The target is a bacterial protein annotated as thioesterase putative domain-containing protein.

Target sequence: MFVQKENVIENKNELKLKAKELENFIRYNIPMTDYLDISIKELKPYSIIVSAPLKPNGNHYGTVFGGSISTLGIVSCWALLHQKMIDDSVKGILVIQQSNTEFLRPARGEFEARCNSLDESSWQQFMDDFALKGKAKKMMRSELYCGEELIAVMEGNYTALGKAR

Starting binder sequence: SKFEKDMKEFKKLAKGEEGKEVKKLLKEIEKEVEKSEDISGFEEIFYSALYEAKKGRYKEAEELAKIILKKLKKKNS

Every structure and every effect on binding described here is computationally predicted, not measured.

The first design changes the binder's serine 48 to tyrosine and glutamate 52 to aspartate. Both original residues hydrogen-bond to target Asn24, and Ser48 also rests against target Glu21. Predicted binding is greatly reduced, so the starting binder remains the parent, the best design so far. The variant cannot be placed reliably on the target. A tyrosine may be too bulky for the serine's space, and the shorter aspartate may not reach Asn24.

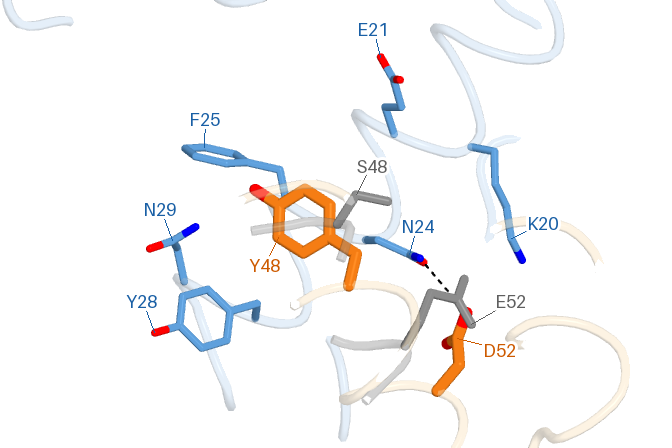
Serine 48 to tyrosine and glutamate 52 to aspartate, with old side chains gray, new ones orange and target residues, including Glu21 and Asn24, blue. These views use one predicted model apiece and draw its polar contacts as dashes; the discussion ignores those that don't recur across predictions.

The next design pairs serine 48 to asparagine with leucine 50 to valine. In the parent, Ser48 meets target Glu21 and Asn24, while Leu50 lies against target Tyr28. The pair is expected to reduce affinity sharply. No dependable binding position emerges. Asparagine is polar like serine but takes more room, and valine may fall short of the target's ring.

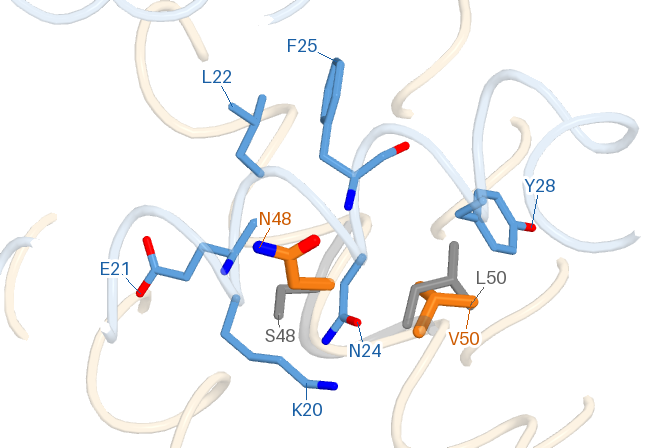
Serine 48 to asparagine and leucine 50 to valine, overlaid on the parent's pose near target Glu21, Asn24 and Tyr28.

Serine 40 to threonine and glutamate 44 to asparagine come next, both in the binder's third helix. Ser40 only grazes target Lys91. Glu44 contacts target Phe25 and Ile86, hydrogen-bonds to His82 and sits near the negatively charged Glu21. Predicted binding is improved, and this design becomes the parent. Thr40 now leans on target Lys91, while Asn44 fits against target Glu21, Leu22 and Phe25 and hydrogen-bonds to both His82 and Gln83. The neutral amide probably helps by removing charge repulsion and supplying a hydrogen-bond donor, though the threonine may share the credit.

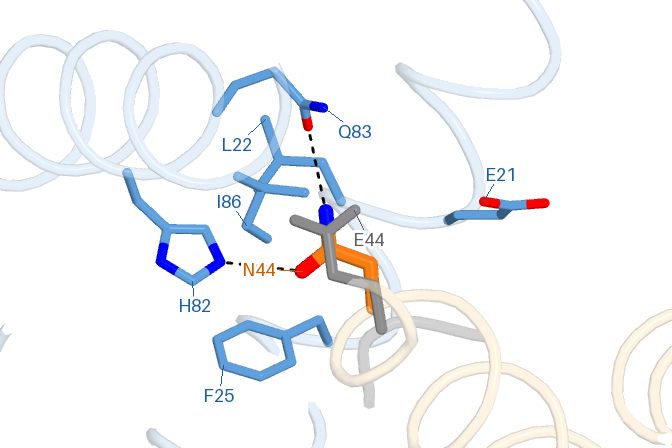
Glutamate 44 to asparagine, among target Glu21, Leu22, Phe25, His82, Gln83 and Ile86.

On this parent, glutamate 43 to histidine is combined with glutamate 52 to leucine. Glu43 lies against target Phe25, and Glu52 hydrogen-bonds to target Asn24. These substitutions are predicted to impair binding severely. Each new side chain only brushes its partner, and binder Asn44 loses contact with target Leu22. Leucine's side chain cannot hydrogen-bond, which plausibly accounts for part of the loss.

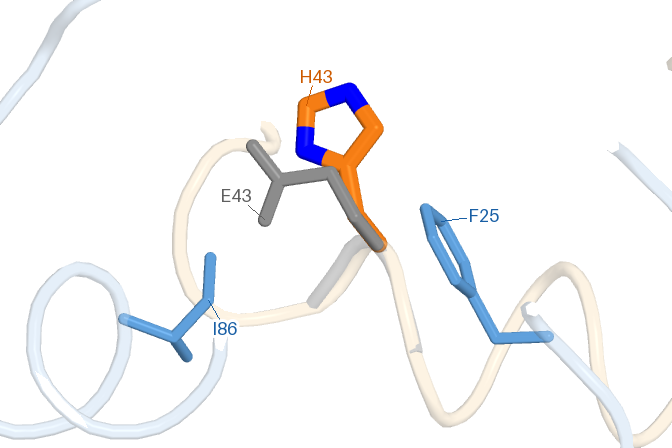
Glutamate 43 to histidine, beside target Phe25 and Ile86.

Another design changes tyrosine 51 to glycine and glutamate 52 to serine. Binder Tyr51 touches target Asn24, Arg27, Tyr28 and Asp34, with hydrogen bonds to Arg27 and Asp34, while binder Glu52 bonds to target Asn24. A large reduction in affinity is expected, and the modelled complex is uncertain. Glycine removes the whole ring and tends to destabilize helices, either of which could contribute, as could serine's short reach.

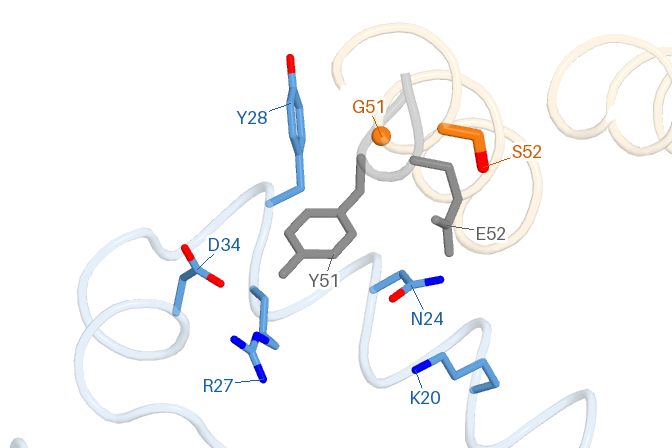
Tyrosine 51 to glycine and glutamate 52 to serine, with target Asn24, Arg27, Tyr28 and Asp34.

Glycine 41 to tryptophan is then tried with asparagine 44 to tyrosine. Gly41 skims target Ile86, and Asn44 holds its hydrogen bonds to target His82 and Gln83. Predicted binding is strongly reduced. Trp41 finds no lasting partner. Tyr44 contacts target Leu22, Phe25, His82, Gln83 and Ile86, but hydrogen-bonds only to His82. The extra bulk may be a poor trade for the amide's polar fit.

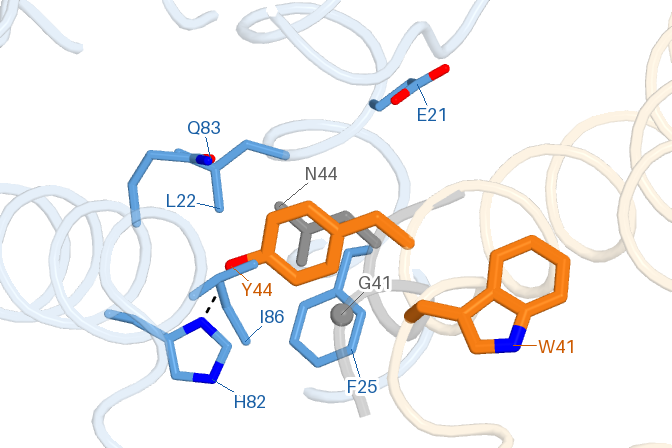
Asparagine 44 to tyrosine and glycine 41 to tryptophan, near target Phe25, His82, Gln83 and Ile86.

The following design carries isoleucine 45 to serine and leucine 50 to phenylalanine, replacing residues that rest on target Glu21 and Tyr28, respectively. It is predicted to impair binding, though less severely than the earlier losses. Ser45 hydrogen-bonds to target Glu21, and Phe50 stays on target Tyr28. Elsewhere, binder Ser48 and Ile67 gain packing against target Asn24 and Leu17, while binder Asn44 and Tyr47 lose it against target Leu22 and Asn29. This mixed exchange does not clearly explain the result.

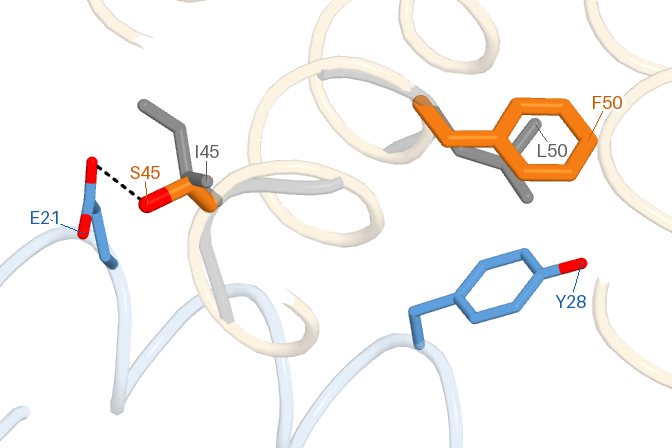
Isoleucine 45 to serine and leucine 50 to phenylalanine, with target Glu21 and Tyr28.

Next are asparagine 44 to valine and serine 48 to leucine. Both parent residues touch target Glu21 and make hydrogen bonds, the first to target His82 and Gln83 and the second to target Asn24. The combination is expected to reduce affinity greatly. No reliable bound arrangement is found. Neither hydrophobic side chain can make those bonds, and leucine may also crowd the target helix.

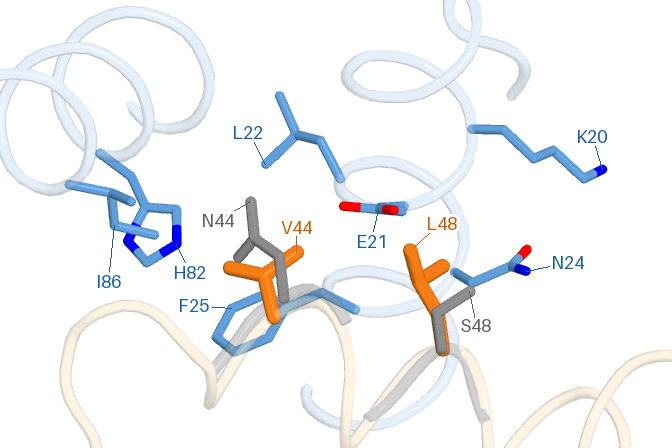
Asparagine 44 to valine and serine 48 to leucine, overlaid on the parent's pose near target Glu21, Asn24 and His82.

Tyrosine 47 to phenylalanine is now paired with leucine 50 to phenylalanine. Binder Tyr47 nestles among target Phe25, Tyr28 and Asn29, and binder Leu50 also touches Tyr28. Predicted binding is sharply reduced, and the binder's placement becomes uncertain. Because an earlier design with Phe50 kept a defined interface, suspicion falls on the lost hydroxyl of Tyr47. That group shows no hydrogen bond to the target, however, so the contacts leave the cause open.

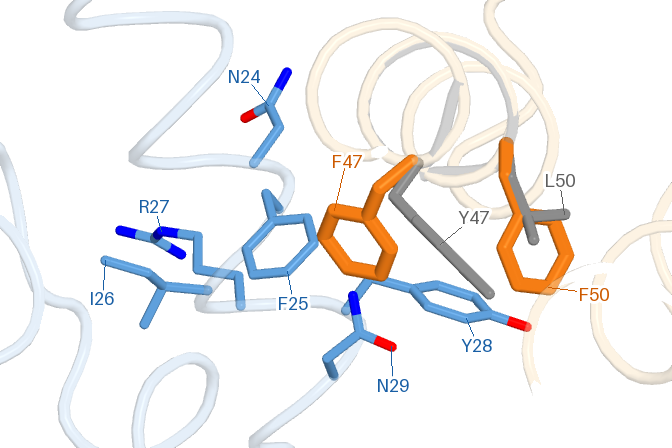
Tyrosine 47 to phenylalanine and leucine 50 to phenylalanine, overlaid on the parent's pose near target Phe25, Tyr28 and Asn29.

A further design changes glutamate 43 to serine and isoleucine 45 to tyrosine. The old side chains lie against target Phe25 and Glu21, respectively. Here binding is predicted to be heavily impaired. Ser43 scarcely reaches target Phe25, Tyr45 still meets target Glu21, and binder Asn44 loses target Leu22. These modest shifts offer no clear explanation, although the tyrosine may fit less well than isoleucine.

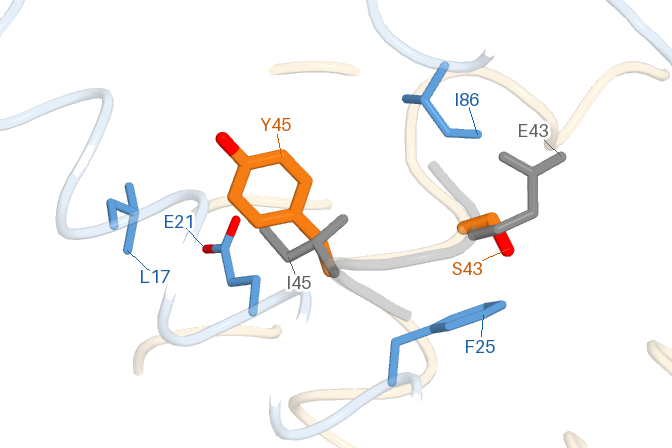
Glutamate 43 to serine and isoleucine 45 to tyrosine, with target Leu17, Glu21, Phe25 and Ile86.

Isoleucine 45 to alanine comes with tyrosine 51 to asparagine. In the parent, Ile45 touches target Glu21, and Tyr51 spans target Asn24, Arg27, Tyr28 and Asp34. Expected affinity is much reduced, with no trustworthy model of the complex. Both substitutions remove packing surface, and asparagine is probably too short to reproduce the tyrosine's hydrogen bonds.

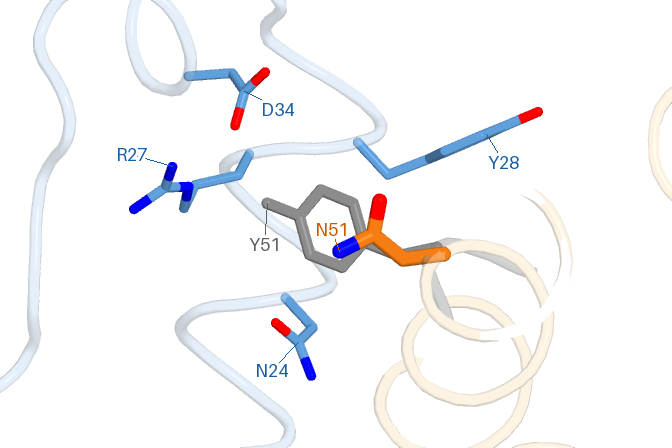
Tyrosine 51 to asparagine, facing target Asn24, Arg27, Tyr28 and Asp34.

The next design combines glycine 41 to proline with glutamate 43 to leucine. Gly41 makes only glancing contact with target Ile86, and Glu43 rests on target Phe25. The pair is expected to enhance affinity, and both substitutions pass into the new parent. Pro41 brushes target Ile86 and Ser89, and Leu43 settles against Ile86. Binder Thr40 shifts from target Lys91 to Ile86 and Ser89. Proline may stiffen the beginning of the helix, where it is often tolerated, while leucine offers a hydrophobic partner to an isoleucine. The gain comes even though position 43 leaves target Phe25 and Asn44 leaves target Leu22, so neither contact seems essential.

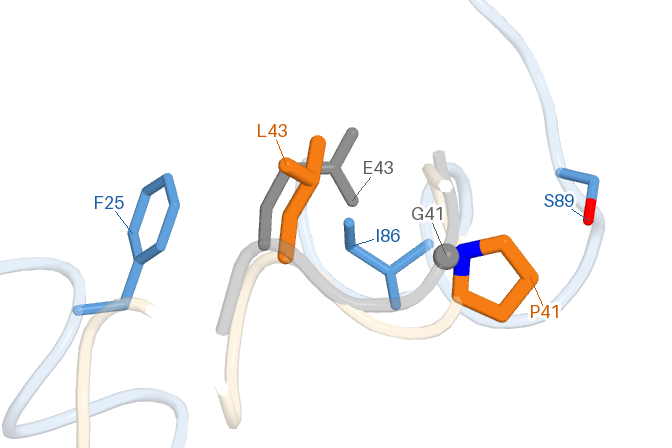
Glutamate 43 to leucine and glycine 41 to proline, near target Phe25, Ile86 and Ser89.

Tyrosine 47 to leucine and tyrosine 51 to leucine follow. Both binder rings contact target Tyr28, the first also reaching Phe25 and Asn29, and the second Asn24, Arg27 and Asp34. This design is predicted to impair binding greatly, and it takes up no well-defined position. Hydrophobicity alone appears insufficient, since leucine has neither tyrosine's flat face nor its hydroxyl.

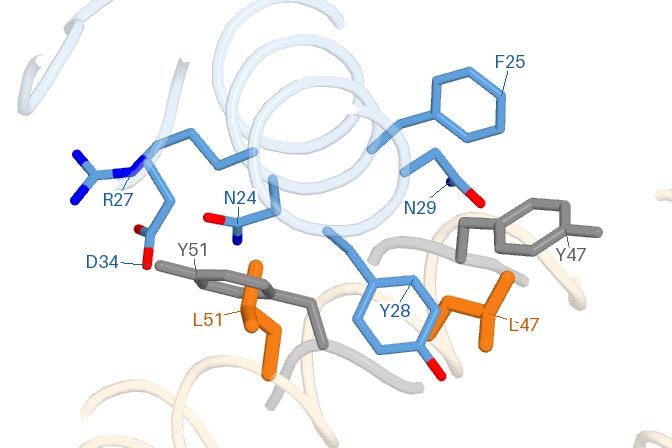
Tyrosine 47 to leucine and tyrosine 51 to leucine, with target Phe25, Arg27, Tyr28, Asn29 and Asp34.

Another design changes valine 22 to isoleucine and aspartate 38 to asparagine. Binder Val22, in the second helix, has no consistent target contact, while Asp38, in a binder loop, lightly touches target Ser89 and Lys91. Predicted binding is improved, making this the parent. Asn38 hydrogen-bonds to the backbone of target Ser89. Binder Thr40 adds contact with target Val90, and Pro41 sits more firmly on target Ser89, although Leu43 loses target Ile86. Unlike aspartate, asparagine can donate a side-chain hydrogen bond, which may draw the two loops together. Ile22 remains off the interface, but could contribute through the binder's fold.

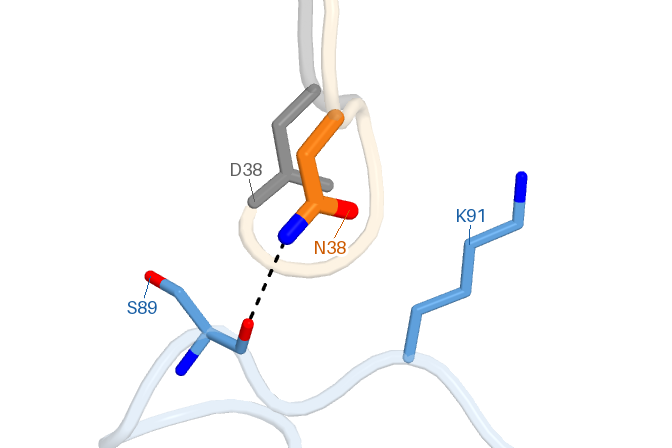
Aspartate 38 to asparagine, beside target Ser89 and Lys91.

Serine 48 to glutamate is then combined with leucine 50 to lysine. The parent's Ser48 meets target Glu21 and Asn24, and its Leu50 meets target Tyr28. The substitutions are expected to reduce affinity steeply and are not kept. The binding geometry is too uncertain to read. Glutamate would put a larger, negative side chain beside target Glu21, and lysine may be a poorer partner for the target's ring.

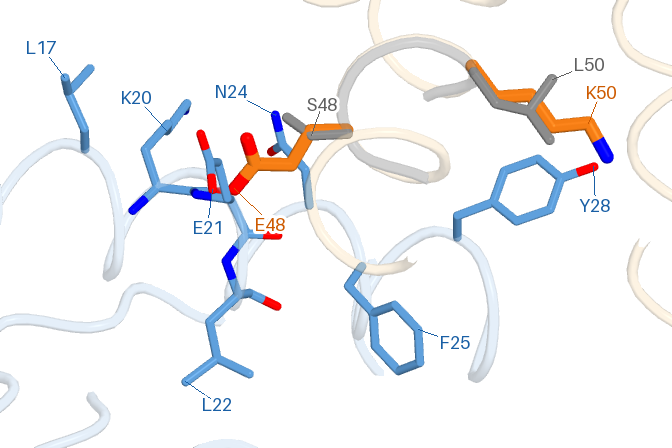
Serine 48 to glutamate and leucine 50 to lysine, overlaid on the parent's pose near target Glu21, Asn24 and Tyr28.

The best design overall carries valine 22 to isoleucine, aspartate 38 to asparagine, serine 40 to threonine, glycine 41 to proline, glutamate 43 to leucine and glutamate 44 to asparagine. Its predicted binding is greatly improved over the start, and its interface is modelled with confidence.

Final binder sequence: SKFEKDMKEFKKLAKGEEGKEIKKLLKEIEKEVEKSENITPFLNIFYSALYEAKKGRYKEAEELAKIILKKLKKKNS

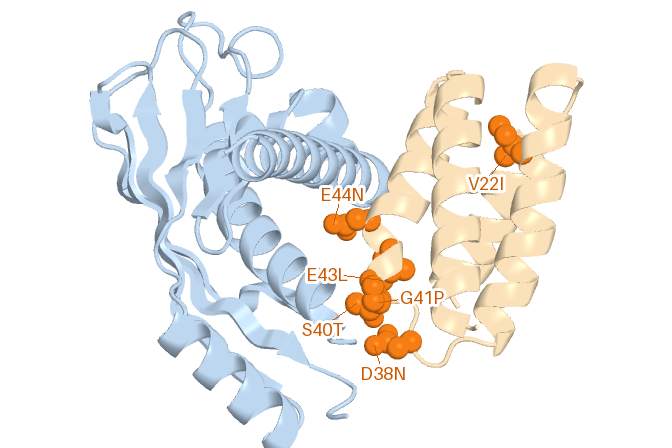
The whole final complex, with the target pale blue, the binder pale orange and side chains that differ from the start as orange spheres.

Against this target, the predictions favor a binder whose third helix presents tyrosines at 47 and 51 around target Tyr28, a small polar serine at 48, and aliphatic Ile45 and Leu50. At binder position 44 they favor a neutral amide that can sit beside target Glu21 and bond to His82 and Gln83. Binder Asn38, Thr40 and Pro41 extend the interface to the target loop around Ser89, while Leu43 is accepted without a lasting contact. The favored design also keeps polar links from binder Lys2, Glu52 and Lys55 to target Asn29, Asn24 and Asp34, respectively, and rests binder Lys54 on target Tyr28.

The predictions argue against enlarging binder Ser48, replacing either interface tyrosine, giving up the Glu52 hydrogen bond, or making position 44 acidic, aromatic or purely hydrophobic. Because substitutions always come in pairs here, each preference at a single position remains an inference.